Fitting an antibody to a cold-shock protein

On the cold-shock protein of a Magnetococcales bacterium, a short helix runs into a loop, exposing charged side chains and backbone groups available for hydrogen bonding. An antibody Fv covers this surface mainly with its heavy domain, VH, while its light domain, VL, reaches the target's C-terminal strand.

Target: MTKGIVKWFCANKGYGFIEPIDPEGSADIFIHLTAVERSGYDQLEKGQEVLFTLEDDPRKGRKSIVSVEVV

Starting antibody: VH: EVQLVESGGGLVQPDGSLRLSCAVSGYSLNYNRRMNWIRQAPGKGLEWVASVGHTGLTFYNPSVKGRITISRDDSKNTFYLQMNSLRAEDTAVYYCARGLQPSRPHDFAVWGQGTLVTVSS VL: DIQLTQSPSSLSASVGDRVTITCRASQSVTRGSNKYLNWYQQKPGKAPKLLIYAASTLQSGVPSRFSGSGSGTDFTLTISSLQPEDFATYYCQQGYSNLSTFGQGTKVEIK

All structures and outcomes here are computed predictions, plausible but untested by experiment. Numbering is sequential along each chain. Each mutant is made from the template, the best design so far, and compared with it.

What do VH R33Y and H54K do together? R33 forms a salt bridge with target D42, and the backbone of H54 hydrogen-bonds to target E37.

Prediction: The mutant scores below the template. VH K54 keeps the backbone bond and packs against target A11, N12 and L33, but VH Y33 only grazes D42. Losing that charge pair may outweigh the added packing, though neighbouring contacts also shift.

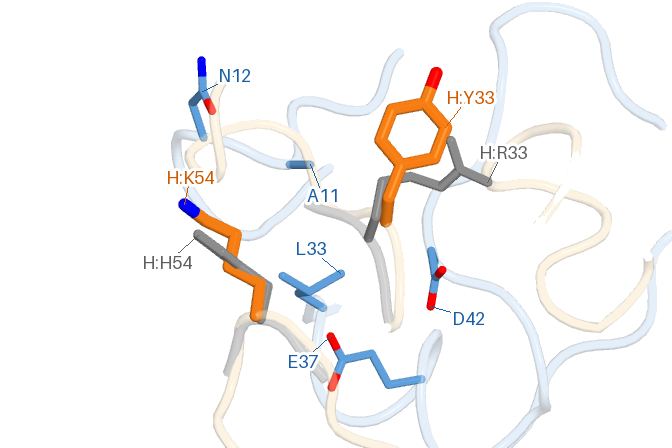
VH H54K and R33Y, with old side chains in gray, new ones in orange, and target A11, N12, L33, E37 and D42 in blue. Only one of the repeated predictions is pictured each time, with dashes for its possible hydrogen bonds; only those that persist from model to model count as bonds in the text.

How do VH R34N and L57T fare? R34 hydrogen-bonds to the backbone of target E37 and holds target D42 through a salt bridge and a backbone hydrogen bond. L57 rests against target E37 and R38.

Prediction: They are expected to hurt badly, and no reliable pose emerges. Short, neutral asparagine probably cannot span both target residues as arginine does, although L57T may contribute.

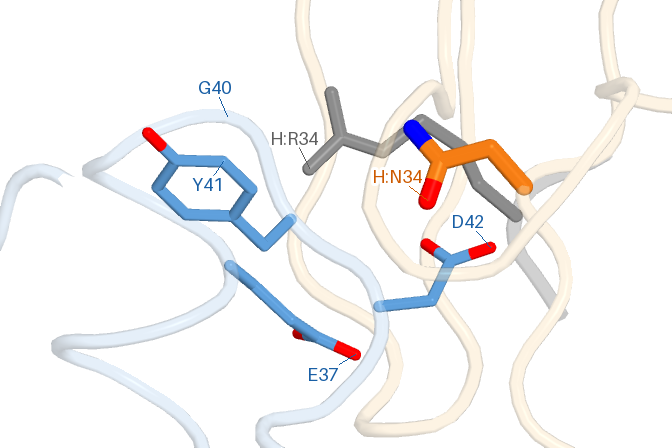
VH R34N laid onto the template's pose, beside target E37, G40, Y41 and D42.

What follows from VH R33K and R34H, which replace both arginines paired with target D42?

Prediction: This mutant scores far below the template, with its placement uncertain. Lysine keeps a positive charge, whereas histidine is shorter and mostly neutral, making R34H the likelier cause.

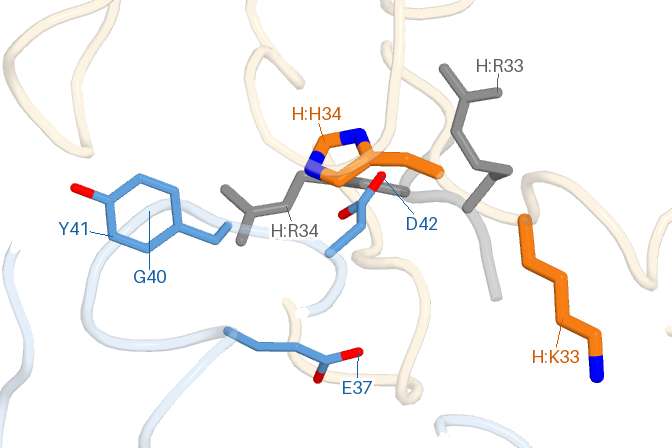
VH R34H and R33K laid onto the template's pose, near target E37 and D42.

What if VH R34N is paired with VH L57H? Both original residues contact target E37, with R34 also reaching D42 and L57 reaching R38.

Prediction: The pair is expected to hurt greatly, and the complex cannot be modelled with confidence. A similar result with two different residues at VH 57 casts suspicion on the shared R34N.

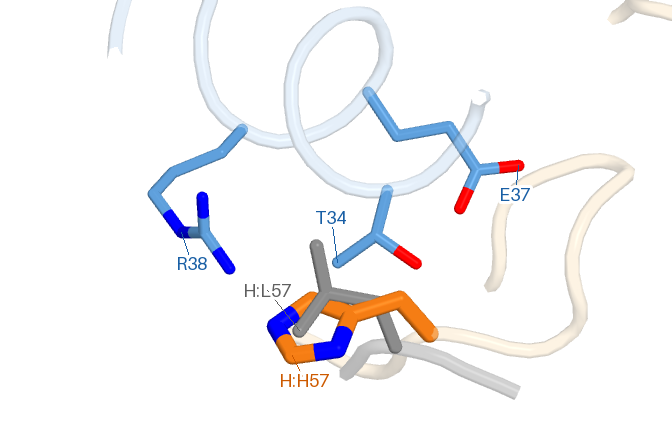
VH L57H laid onto the template's pose, beside target T34, E37 and R38.

Where do VH R33H and F59V lead? R33 pairs with target D42, while F59 only brushes target E37 and R38.

Prediction: The result scores far below the template and has no dependable pose. Histidine likely gives up the salt bridge, and the phenylalanine ring may have supported the antibody's own loops.

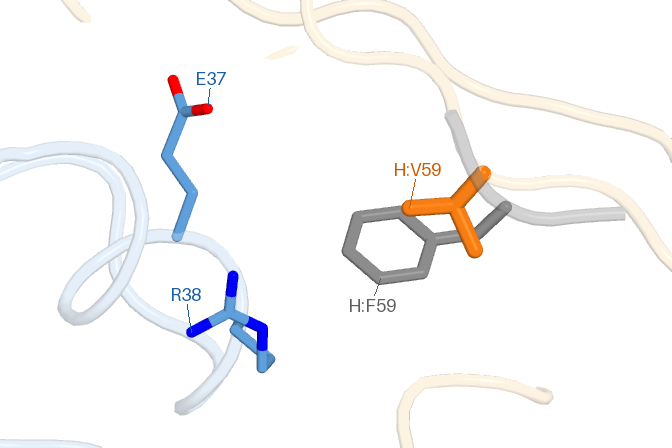
VH F59V laid onto the template's pose, near target E37 and R38.

What is the effect of VH N32P with VL R31H? N32 lies against target L33 and hydrogen-bonds to the backbone of target D42. R31 packs against target E69 and forms a salt bridge with it.

Prediction: The mutant scores about level with the template, which stays. VH P32 meets target A11, and VL H31 still leans on E69 without the salt bridge. The lost polar contacts seem dispensable, unless the two mutations offset each other.

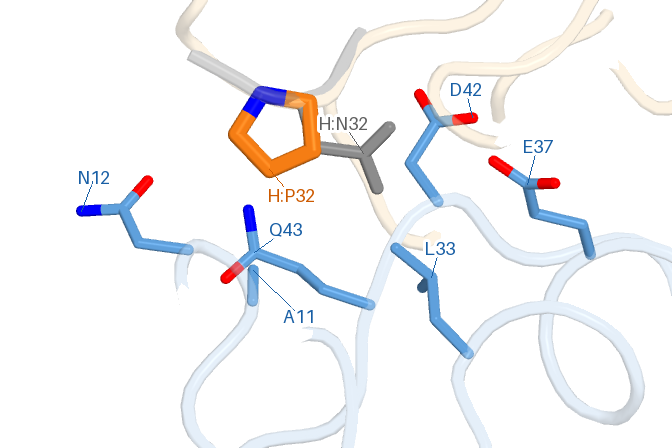
VH N32P among target A11, N12, L33 and D42.

How does VH N32F with VH F59S compare? N32 contacts target L33 and D42, and F59 skims target E37 and R38.

Prediction: It scores far below the template, leaving no trustworthy contacts to read. A bulky ring may not fit at VH 32, but this is also another poor result with a smaller residue at VH 59.

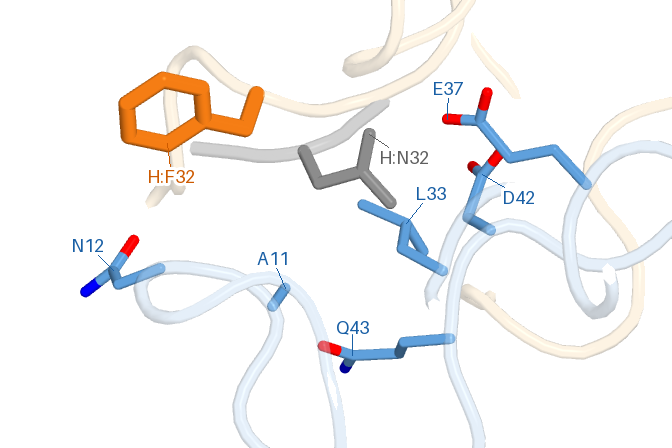
VH N32F near target A11, N12, L33 and D42.

What happens with VH T55I and VL N34D? T55 packs against target L33 and E37, hydrogen-bonding to E37 through both backbone and side chain. VL N34 bonds to the backbone of target V70.

Prediction: These mutations are expected to hurt severely, and the pose is unresolved. Isoleucine lacks the hydroxyl that bonds to E37, and aspartate cannot donate a hydrogen bond as asparagine does. Either loss could matter.

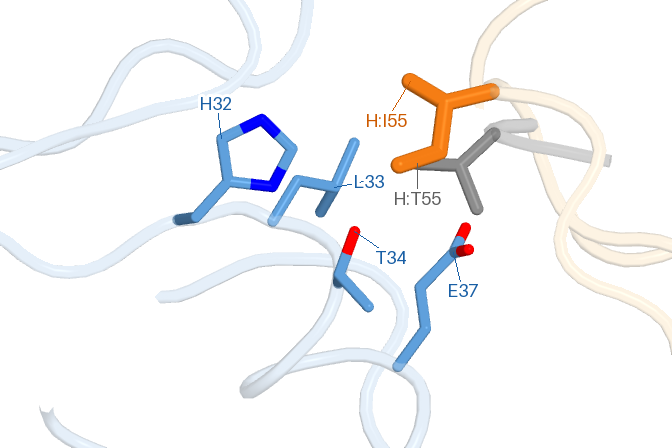
VH T55I beside target H32, L33, T34 and E37.

What about VH T55S with VL S97T? T55 sits on target L33 and E37, while S97 has no lasting target contact.

Prediction: Little changes, and the template is retained. VH S55 gives up packing on E37 but keeps both hydrogen bonds to it and the contact with L33. Threonine's methyl group appears optional.

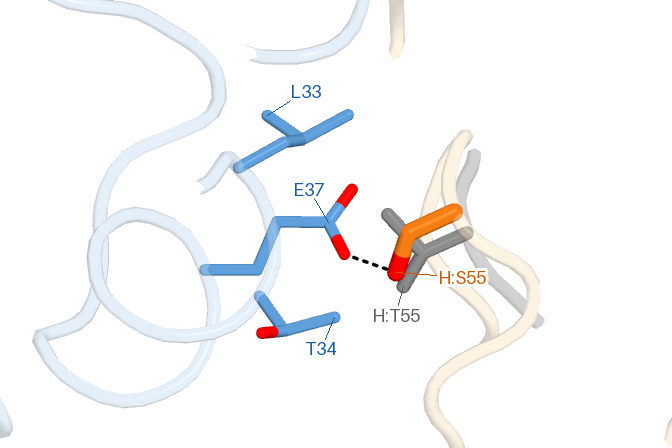
VH T55S beside target L33, T34 and E37.

How does VH T55S fare alongside VH N30D? T55 contacts target L33 and E37, and N30 lightly touches target N12.

Prediction: The pair is expected to help, and this mutant becomes the template. S55 behaves as before, and D30 makes no steady target contact. VH N32 trades target L33 and D42 for a hydrogen bond to N12, VH R33 packs against D42, and VH R34 loses its salt bridge. Comparison with the previous mutant points toward N30D, but the contacts do not explain the gain.

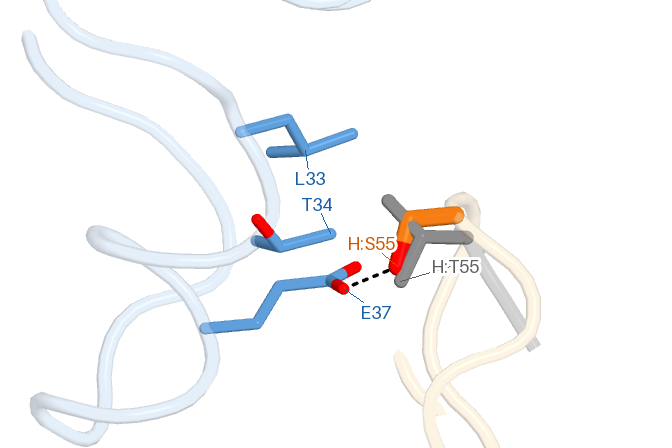
VH T55S with target L33, T34 and E37.

What do VH R34N and VL Y36M do to this template? R34 still hydrogen-bonds to target E37 and D42, and Y36 just reaches target Y41.

Prediction: The mutant scores far below it, with no convincing pose. R34N has now fared badly with three different partners. Since this template lacks the R34 salt bridge, arginine's reach to the E37 backbone may matter in itself.

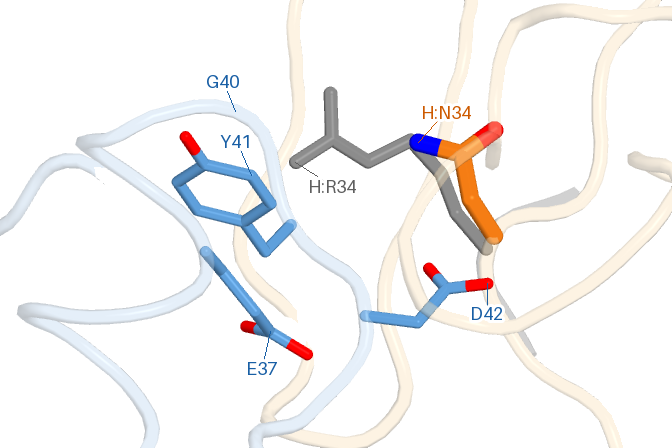
VH R34N near target E37, G40, Y41 and D42.

What comes of VH M35G with VL G32L? M35 has no consistent target contact, and G32 is only in glancing contact with target E69.

Prediction: This mutant scores above the template and replaces it. VL L32 settles against target L51 and V71. VH R34 regains its salt bridge with target D42, packs against it, and bonds to the backbone of target Y41. Covering a hydrophobic patch with leucine is a plausible benefit, but M35G may also help by repositioning its neighbour R34.

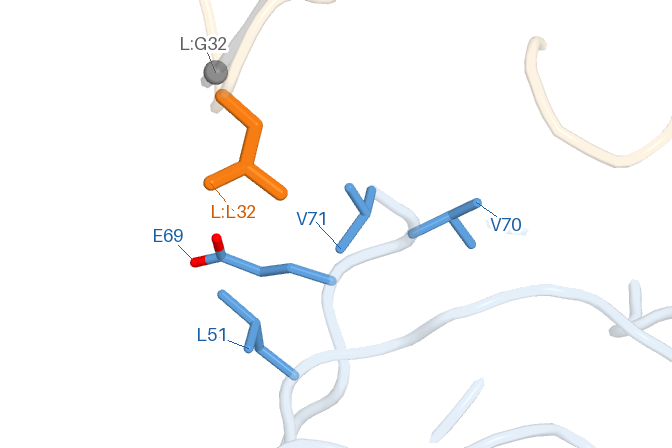
VL G32L beside target L51, E69, V70 and V71.

How do VH R33K and VL N34Y compare? R33 now rests against target D42, and VL N34 hydrogen-bonds to the backbone of target V70.

Prediction: They are expected to hurt. VH K33 hardly reaches D42, and VL Y34 finds no stable contact. Target E69 gains a salt bridge from VL R31 and packing from VL L32, apparently too little to compensate.

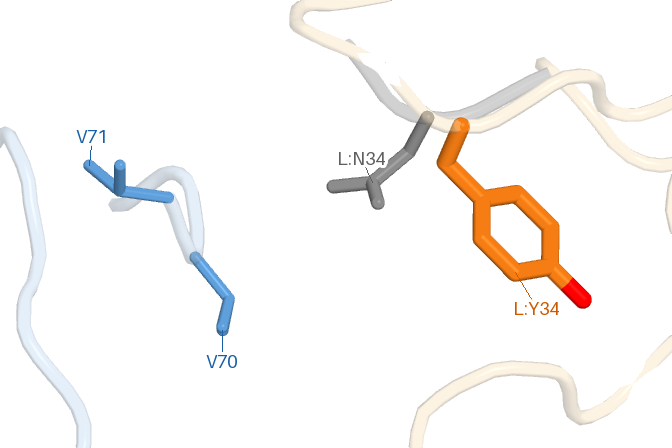
VL N34Y near target V70 and V71.

What results from VH G53Y and VL L32R? G53 sits at the fringe of target E37, and L32 covers target L51 and V71.

Prediction: The mutant scores far below the template. VH Y53 packs against target E37 and D42 and bonds to the E37 backbone. However, VH R34 loses its Y41 bond and D42 packing, and VH H54 comes off target L33. VL R32 keeps L51 and forms a salt bridge with target E69, but leaves V71. Tyrosine may crowd its neighbours, and arginine may suit the hydrophobic patch less well than leucine.

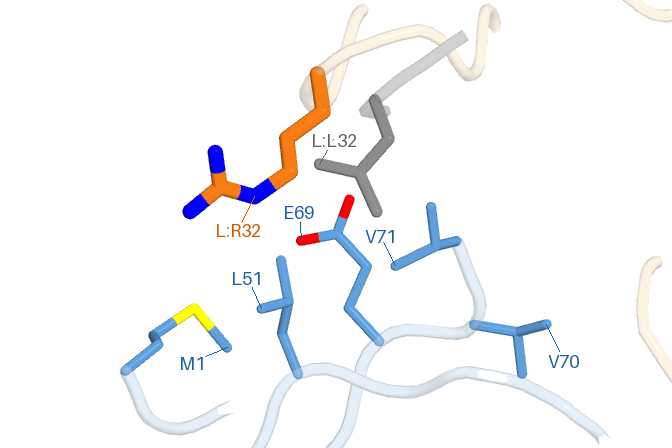
VL L32R with target M1, L51, E69, V70 and V71.

Where do VH L57R and P105S leave the design? L57 lies against target E37 and R38, and P105 against target G40, Y41 and D42.

Prediction: Together they are expected to hurt greatly. VH R57 puts a positive charge near target R38. VH S105 replaces packing with hydrogen bonds to G40 and D42, while VH R34 again loses its Y41 bond and D42 packing. Repulsion and a poorer fit against the loop probably outweigh the new bonds, including a salt bridge from VL R31 to target E69.

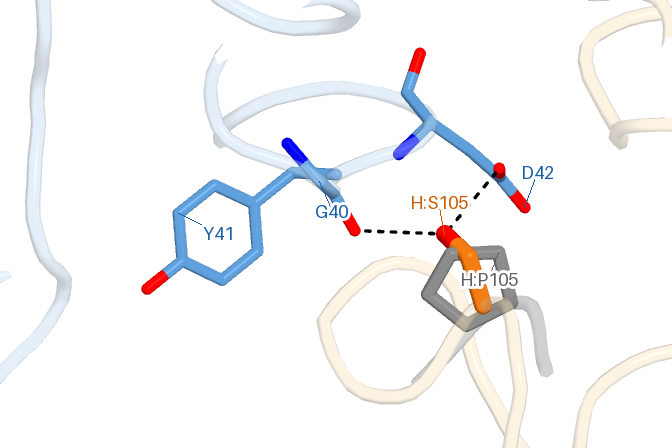
VH P105S beside target G40, Y41 and D42.

What do VH H54R and Q101S bring? H54 packs against target L33 and bonds through its backbone to target E37, while Q101 makes no regular target contact.

Prediction: The mutant scores above the template and takes its place. VH R54 keeps both contacts and adds a hydrogen bond to target N12. VH S101 grazes target D42, and VH R33 loses its packing there. Arginine's reach to N12 may explain the gain, though Q101S cannot be excluded. Lysine at VH 54 also reached N12 in a lower-scoring mutant, but lacked this bond and came with R33Y.

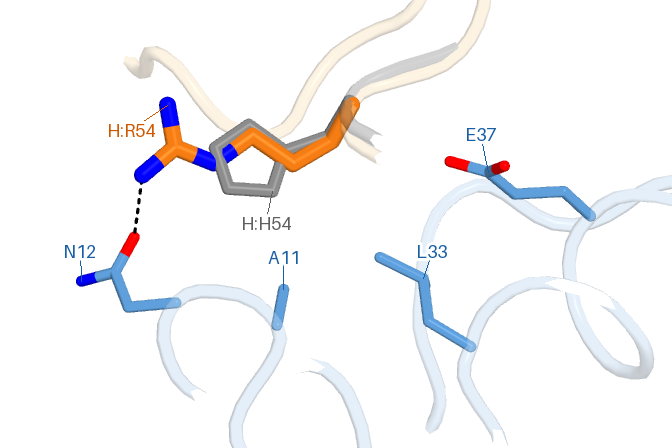
VH H54R among target A11, N12, L33 and E37.

The best design carries VH N30D, M35G, H54R, T55S and Q101S, together with VL G32L. It scores far above the starting antibody, and its interface is modelled with confidence.

Final antibody: VH: EVQLVESGGGLVQPDGSLRLSCAVSGYSLDYNRRGNWIRQAPGKGLEWVASVGRSGLTFYNPSVKGRITISRDDSKNTFYLQMNSLRAEDTAVYYCARGLSPSRPHDFAVWGQGTLVTVSS VL: DIQLTQSPSSLSASVGDRVTITCRASQSVTRLSNKYLNWYQQKPGKAPKLLIYAASTLQSGVPSRFSGSGSGTDFTLTISSLQPEDFATYYCQQGYSNLSTFGQGTKVEIK

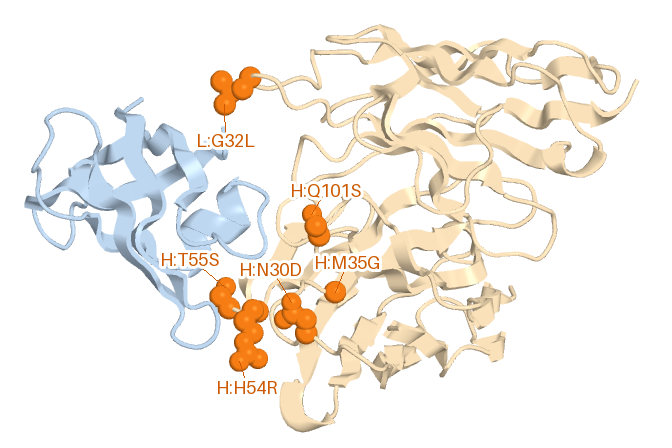
The whole final complex, with the target in pale blue, the antibody in pale orange, and side chains that differ from the start as orange spheres.

The predictions favor a binder centred on target E37 and D42, although the mutations come in pairs and individual roles remain inferences. Arginine at VH 34 links D42 to the backbones of target E37 and Y41, and arginine at VH 33 adds another salt bridge to D42. VH 55 suits a small hydroxyl side chain that bonds to E37. Prolines at VH 102 and 105 fit the target loop from G40 to Q43, and leucine at VH 57 lies against the helix, whose backbone bonds to VL N98. At the edges, the favored design has a long hydrogen-bond donor at VH 54 for target N12 and a hydrophobic side chain at VL 32 for target L51 and V71.

The predictions disfavor shortening VH R34, removing the hydroxyl at VH 55, adding bulk at VH 53, shrinking VH F59, replacing VL N34, or placing a positive charge beside target R38. Extra polar contacts are not expected to improve binding when they come at the cost of the fit around target E37 and D42.